# Antibody contacts on a FeoA-like domain

The target, a ferrous iron transporter FeoA-like domain-containing protein from Gammaproteobacteria, presents a chemically mixed site. Acidic side chains and lysines lie among exposed hydrophobic groups, so an antibody Fv must cover the nonpolar surface without stranding the charges. All structures and binding outcomes here are computed, and none has been tested experimentally.

Target sequence: MKTQNITQAFPLAMASQGEWVKIDRVVGGKNLFKRLIAMGLIEETELQVLQRQKGNGIVVARGETRLALGIGMANKIMVVPIEEN

Starting Fv: VH: DVQLQESGPSLVKPSQTLSLTCSVTGDSITSYTWSWIRKFPGNRLEYMGYVSIGGVTYYNPSLKSRISITRDTSKNQYYLDLNSVTTEDTATYYCANRAAQYWGQGTLVTVSA VL: DIVLTQSPATLSVTPGNSVSLSCRASQSVDLLLHWYQQKSHESPRLLIKYASQSESGIPSRFSGSGSGTDFTLSINSVETEDFGMYFCQQSKSDPRTFGGGTKLEIK

The two are predicted to dock like this:
């Protein structure tokens, strides 16, 4: 018998390679929101973690687009895990 | 495409529980955070609450003691229960994802003796 | 709660003219302000997200601007299909809230 855990949002910077996630919310000020909105990293956006880089940077796929994110930005994007689509 | 359809009674008596179902097609219910939004007579919209992908709920404080949002992943449905309704709960009820990008058609619920 | 105040409450316009609709927030919502259209007997339709980004399929005559507390939806050369209600909505803070709406009607 398996107890189903409630999944809470966690920083994108902590996602595992290969993991599918959806953006729950972004934490930060106006300038960060502007940058993330321009990159299409908004609420309900699905991402796949493609690789983790040295210094805890991360490369994600948003559809066919690949985005390299530094640890500072990735720590401010809160995600939840989702099933592959 | 994601499609949403509300269903449930159109008439509820005061003090009863209003219960609505949102049926989701075109994607798994576990892929989004799902919400209920209502529109009162006079065009005022209220964001009632949501259930997250992980099953965590948020309820508007104005409704916190009366509202419950649940889901059934095997039926790809989520639900609204609003307890102890009054005539002030008469509204058109919409299901939508949390970002309010996808909306159901809406269902009018009248609370009347 | 963040209160969104829309003005005017009603806007009468002759098709072909341009209009601007205002939404003012009681505190900063940064860029987390969205615009919806609702025609009679229809569900709301998302027009503009994050103050200025058009949703897919929205005609280019709709545009949004603003940040912080003051936001504007502009409709260039209003068409007859544009008449209806327009709502702003903020997603900065829970509970998410809507403005009281602006009714766009034929003059």
């Amino acid at each position: 018998m398996k107890t189903q855990n409630i999944t809470q949002a966690f920083p994108l910077a902590m996602a595992s390679q290969g993991e599918w996630v959806k953006i729950d919310r972004v934490v930060g000020g106006k300038n960060l929101f502007k940058r993330l909105i321009a990159m299409g990293l908004i609420e309900e956006t699905e991402l796949q973690v493609l690789q983790r880089q040295k210094g805890n940077g991360i490369v994600v796929a948003r559809g066919e687009t690949r985005l390299a994110l530094g640890i500072g930005m990735a720590n401010k994007i809160m995600v939840v895990p989702i099933e592959e689509n | 495409d994601v499609q949403l359809q509300e269903s449930g009674p159109s008439l509820v008596k005061p003090s009863q529980t209003l219960s609505l179902t949102c049926s989701v097609t075109g994607d798994s219910i576990t892929s989004y955070t799902w919400s209920w939004i209502r529109k009162f007579p006079g065009n005022r919209l209220e964001y009632m609450g949501y259930v997250s992908i992980g099953g965590v709920t948020y309820y508007n404080p104005s409704l916190k003691s009366r509202i419950s949002i649940t889901r059934d992943t095997s039926k790809n449905q989520y639900y609204l229960d609003l307890n102890s309704v009054t005539t002030e709960d008469t509204a058109t009820y919409y299901c939508a994802n949390r970002a309010a990008q996808y909306w159901g058609q809406g269902t009018l619920v009248t609370v009347s003796a | 709660d963040i209160v969104l105040t829309q003005s005017p409450a009603t806007l009468s316009v002759t098709p072909g003219n341009s209009v601007s609709l205002s939404c003012r927030a009681s505190q900063s919502v940064d860029l987390l302000l969205h615009w919806y259209q609702q025609k009679s007997h229809e569900s709301p339709r998302l027009l503009i997200k994050y103050a200025s980004q058009s949703e897919s399929g929205i005609p280019s005559r709709f545009s949004g601007s603003g940040s912080g507390t003051d936001f504007t939806l502009s409709i260039n050369s209003v068409e007859t299909e544009d008449f209806g209600m327009y709502f702003c909505q903020q997603s900065k803070s829970d509970p998410r809230t809507f403005g009281g709406g602006t009714k766009l009607e034929i003059k």

Numbering runs sequentially along each chain. Binder residues carry VH or VL, and unprefixed residues are the target's. Each step modifies the running best, which initially is the starting Fv.

## The VH loops and the central charges

Step 1 builds the VH Gly54 to Tyr variant, which is predicted to be a much weaker binder. The glycine, in CDR-H2, makes a backbone-to-backbone hydrogen bond with Thr7. No reliable pose emerges with tyrosine, perhaps because this close approach leaves no room for a ring.

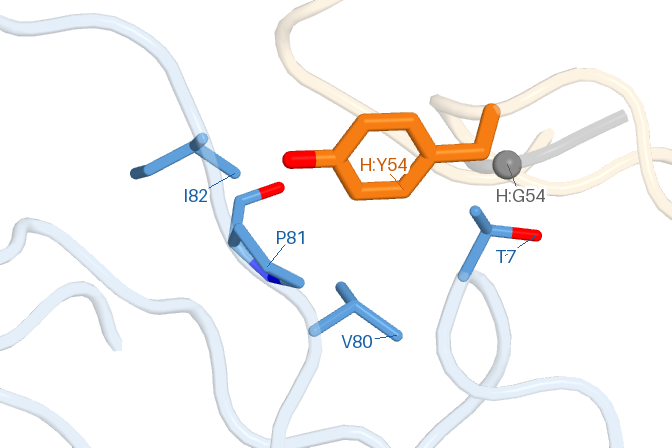
VH Gly54 to Tyr near Thr7 and Val80, with the old side chain gray, the new one orange and target residues blue. Here and below, any dashes link polar atoms that lie close in one sampled model; a bond that most other predictions lack is treated as absent in the text.

Step 2 models VH Arg98 to His, VH Ala99 to Ser and VL Arg96 to Thr, which together appear to impair binding severely. Originally VH Arg98 forms salt bridges with Asp24 and Glu43, while VL Arg96 pairs with Glu43 and VH Ala99 rests against it. The variant has no convincing pose, plausibly because those acids lose their countercharges.

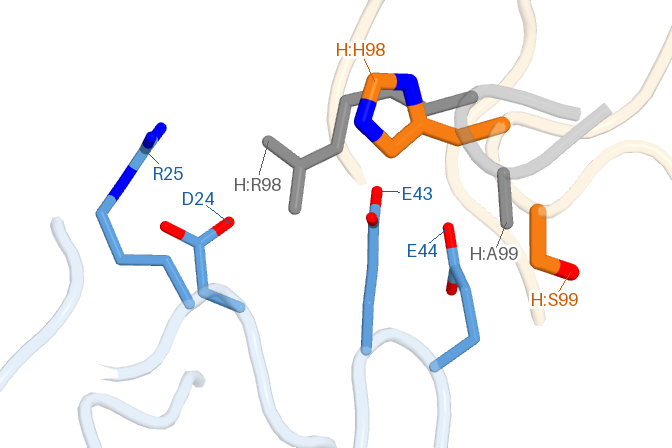
VH Arg98 to His and VH Ala99 to Ser, overlaid on the earlier pose near Asp24 and Glu43.

Step 3, VH Ile53 to Leu, likely gives a far poorer binder than the running best. Isoleucine lies against Lys22, Val80 and Ile82, whereas the leucine variant cannot be placed with confidence. The two are similarly hydrophobic, so shape probably matters.

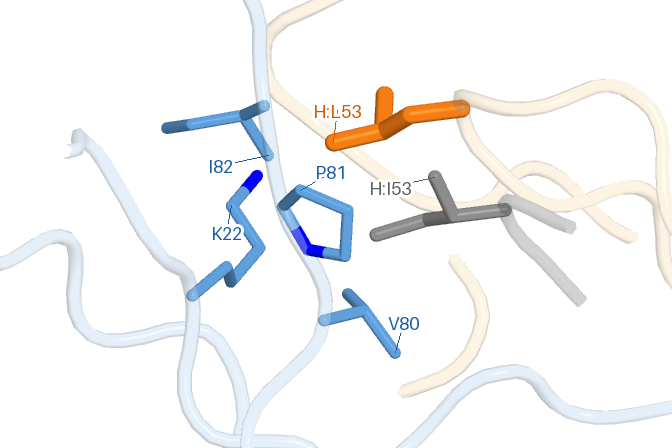
VH Ile53 to Leu beside Lys22, Val80 and Ile82.

## CDR-H2, CDR-H1 and the target's termini

In step 4, VH Ser52 to Tyr strengthens the predicted interaction and is carried forward. Serine only grazes Thr7, but the longer tyrosine hydrogen-bonds to Asn5. The pose also shifts: VH Ala99 gains Glu44, VH Ile53 leaves Lys22, and VH Gly54 loses its bond to Thr7. The benefit may come from this reseating as much as from the new bond.

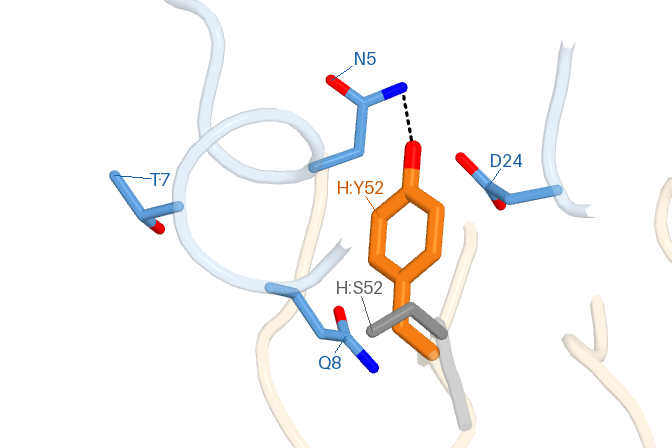
VH Ser52 to Tyr near Asn5, Thr7 and Gln8.

In step 5, VH Gly54 to Tyr renders the new running best a less potent binder in the model. Glycine now just brushes Gln8, yet tyrosine again yields no dependable pose, so losing the Thr7 bond cannot be the whole explanation.

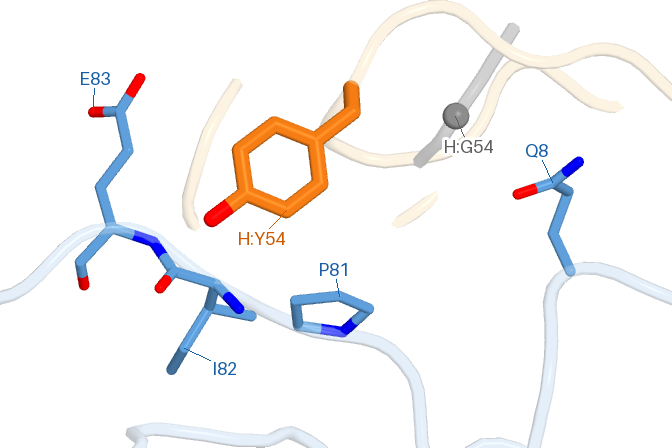
VH Gly54 to Tyr near Gln8, Pro81 and Ile82.

Step 6 builds VH Ile53 to Leu in the shifted pose, and it is the weaker predicted binder. Isoleucine contacts Val80, while leucine reaches both Val80 and Ile82. The contacts do not explain the decline.

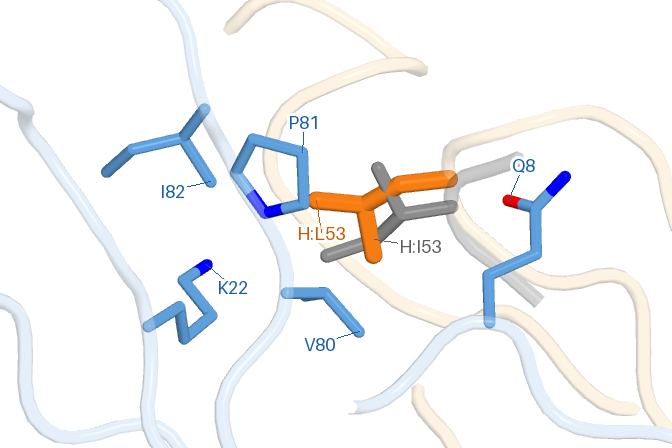
VH Ile53 to Leu beside Val80 and Ile82.

Step 7 models VH Ser31 to Asn in CDR-H1, which appears to enhance binding and joins the running best. The backbone hydrogen bond to Lys22 survives, and the longer amide side chain probably helps by reaching Ile82 and the backbone of Glu83, to which the residue now hydrogen-bonds. Elsewhere, VH Val56 meets Gln8 and VH Asn97 bonds to Glu44, as VH Tyr32 draws away from that acid.

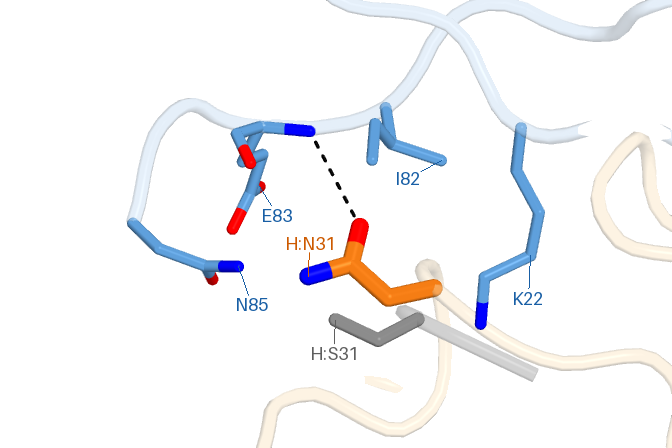
VH Ser31 to Asn near Lys22, Ile82 and Glu83.

Step 8 puts VH Gly54 to Tyr on this background, likely making a far poorer binder. The light touch of glycine on Gln8 again gives way to an unresolved pose, suggesting that VH Asn31 does not help accommodate the ring.

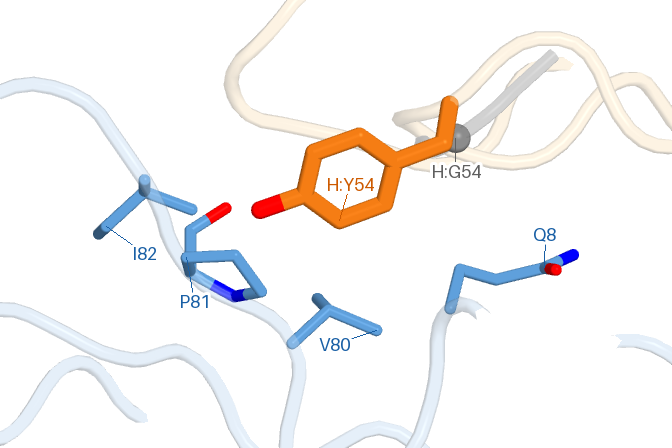
VH Gly54 to Tyr, overlaid on the earlier pose near Gln8 and Val80.

In step 9, VH Ile53 to Glu sharply weakens the predicted interaction. Isoleucine covers Val80, and the glutamate variant finds no credible pose. Pressing a carboxylate against a hydrocarbon side chain would probably cost hydration with little in return.

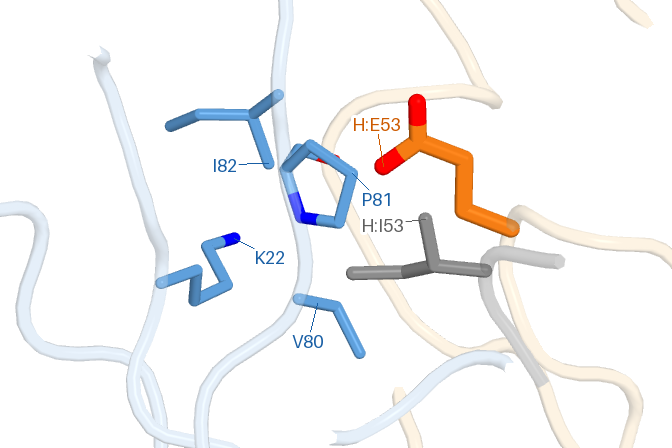
VH Ile53 to Glu, overlaid on the earlier pose near Val80 and Ile82.

Step 10 combines VH Ile53 to Tyr, VH Tyr58 to His and VL Leu32 to Asn, rendering the binder much less potent in the model. VH Tyr53 keeps Val80 and adds Thr7, but VH His58 drops the contact with Gln4, and VL Asn32 offers Phe33 a polar partner in place of a hydrophobic one. VL Lys49 gains Ile42 while VH Val56 loses Gln8. No single mutation can be blamed.

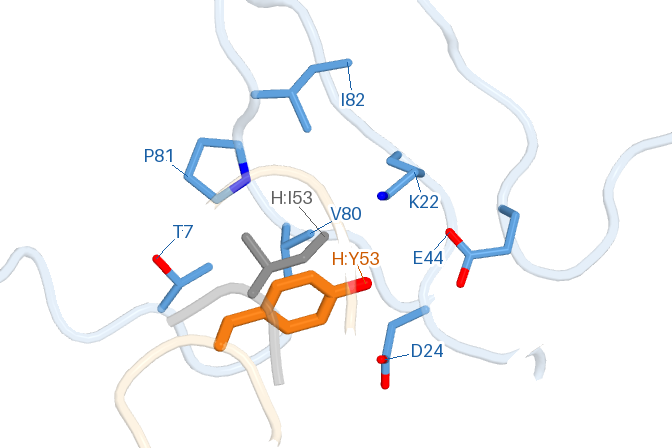
VH Ile53 to Tyr near Thr7, Val80 and Ile82.

Step 11 builds VH Ile53 to Leu alone, and it is again the weaker predicted binder. Both side chains contact Val80, but VL Asp30 loses Lys30. Isoleucine's branching near the backbone may help set the angle of the whole Fv.

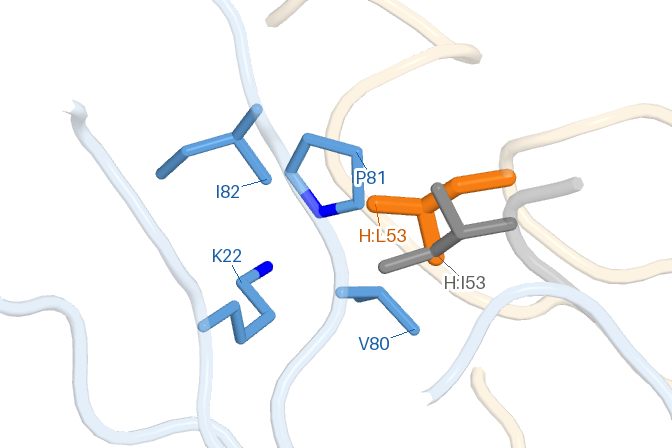
VH Ile53 to Leu beside Val80 and Pro81.

## CDR-H3 and the acidic cluster

Step 12 models VH Arg98 to Asn, which appears to impair binding greatly. Arginine bridges Asp24 and Glu43 and hydrogen-bonds to the Asp24 backbone. Short, neutral asparagine leaves no trustworthy pose, suggesting that the position needs reach and positive charge.

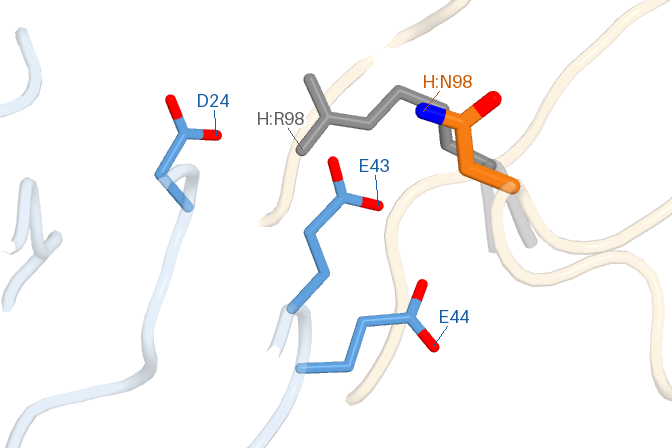
VH Arg98 to Asn facing Asp24, Glu43 and Glu44.

## The target helix and the VH periphery

Step 13 combines VH Gly54 to Tyr, VL Asp30 to Tyr and VL Gln53 to Leu, likely giving a better binder, and all three are kept. VH Tyr54 now lies against Ile6, Gln8 and Val80, while VH Val56 loses Gln8. In CDR-L1, VL Tyr30 retains Lys30 and Phe33 and adds Gly29. In CDR-L2, VL Leu53 keeps the Ile37 contact with a more hydrophobic side chain.

VH Tyr54 alone fares badly on this same background in step 8. One or both VL mutations may therefore secure the helix well enough for that ring to settle, though their contributions are not separated.

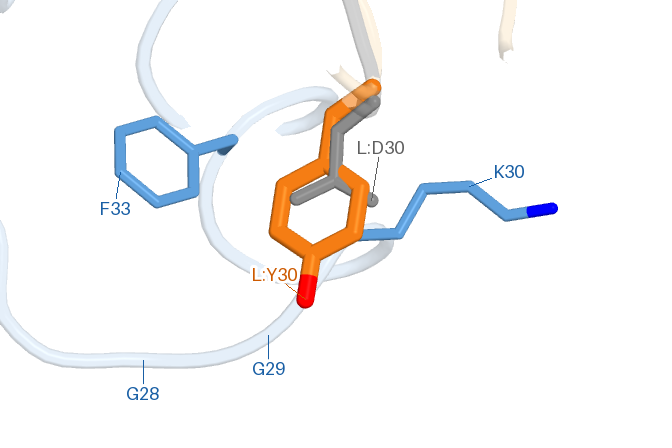
VL Asp30 to Tyr against Gly29, Lys30 and Phe33.

In step 14, VH Tyr54 to Gly, VH Ala99 to Ser and VL Tyr30 to Gly greatly weaken the predicted interaction. Neither glycine holds a lasting contact, and VH Gln101 leaves Glu44. VH Ser99 stays against Glu43 and hydrogen-bonds to Glu44, which apparently cannot offset the loss of two aromatic surfaces.

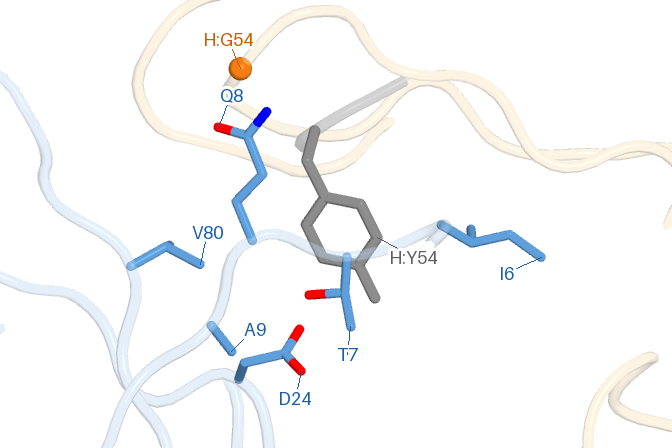
VH Tyr54 to Gly near Ile6, Gln8 and Val80.

In step 15, VH Tyr32 to Gln renders the binder far less potent in the model. Either residue only skims Lys22 and Glu44, but with glutamine VH Ala99 loses Glu43 and VH Gln101 loses Glu44. The tyrosine may act indirectly, bracing CDR-H3.

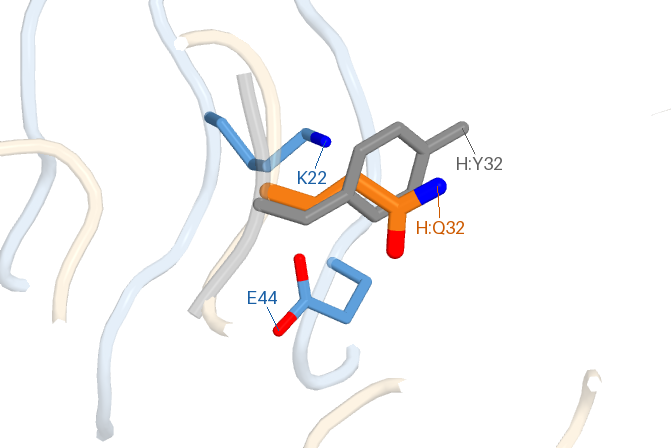
VH Tyr32 to Gln near Lys22 and Glu44.

Step 16 builds a variant with VH Asn31 to His, VH Tyr32 to Trp and VL Lys49 to Ile, a much weaker predicted binder. VH His31 keeps the backbone bond to Lys22 but gives up Ile82 and Glu83. The framework residue VL Ile49, like the lysine, hardly reaches Ile42. VH Trp32 packs against Glu44, yet the CDR-H3 contacts lost in step 15 disappear again, hinting that an aromatic ring alone is insufficient there.

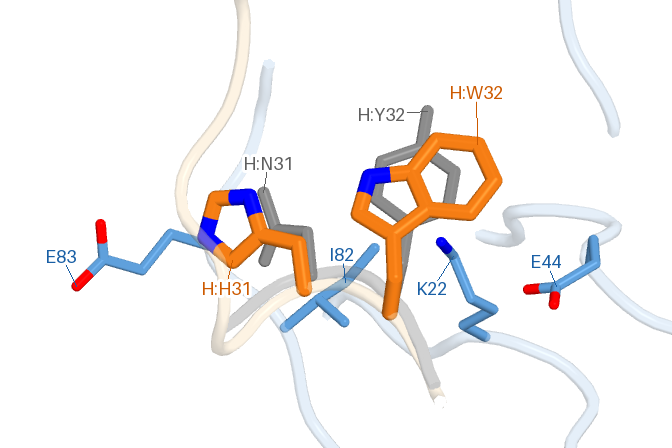
VH Asn31 to His and VH Tyr32 to Trp near Lys22, Glu44, Ile82 and Glu83.

Step 17 models VH Ala99 to Gly, VL Tyr30 to Gly and VL Leu31 to Ser, which appear to impair binding severely. The original side chains cover Glu43 and Glu44, the Gly29 to Phe33 region, and Lys34 and Ile37, respectively. No firm pose remains, probably because so much packing surface goes at once.

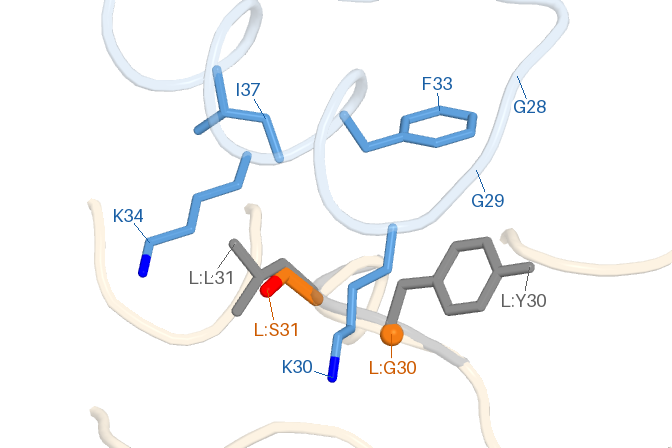
VL Tyr30 to Gly and VL Leu31 to Ser, overlaid on the earlier pose near Phe33, Lys34 and Ile37.

## What the site wants

The best design comes from step 13 and carries VH Asn31, VH Tyr52, VH Tyr54, VL Tyr30 and VL Leu53. It is predicted to bind far better than the starting Fv, with moderate confidence in the interface.

Final Fv: VH: DVQLQESGPSLVKPSQTLSLTCSVTGDSITNYTWSWIRKFPGNRLEYMGYVYIYGVTYYNPSLKSRISITRDTSKNQYYLDLNSVTTEDTATYYCANRAAQYWGQGTLVTVSA VL: DIVLTQSPATLSVTPGNSVSLSCRASQSVYLLLHWYQQKSHESPRLLIKYASLSESGIPSRFSGSGSGTDFTLSINSVETEDFGMYFCQQSKSDPRTFGGGTKLEIK

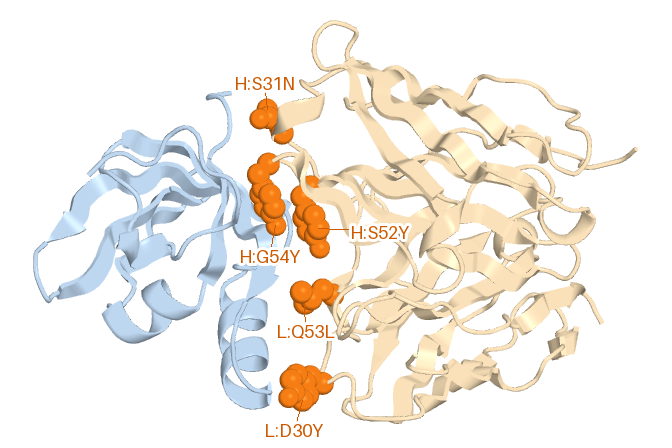
The final complex, with the target pale blue, the binder pale orange and side chains differing from the start as orange spheres.

The predictions favor positive charge at Asp24 and Glu43, supplied by VH Arg98 and, less directly tested, VL Arg96. Around Phe33, Ile37 and Ile42, they favor a hydrophobic cover of VL Tyr30, VL Leu31, VL Leu32, VL Tyr50 and VL Leu53, although none is tested singly.

On the VH side, they favor isoleucine at VH 53 against Val80 and asparagine at VH 31 for Ile82 and Glu83. VH Tyr32 and VH Tyr52 are worth keeping, even though neither is a prominent contact in the final model. VH Tyr54 is favored only alongside the VL changes.

The predictions argue against neutralizing VH Arg98, putting leucine or an acid at VH 53, replacing VH Tyr32, and trimming several packing side chains together. Added contacts alone do not guarantee better predicted binding at this site.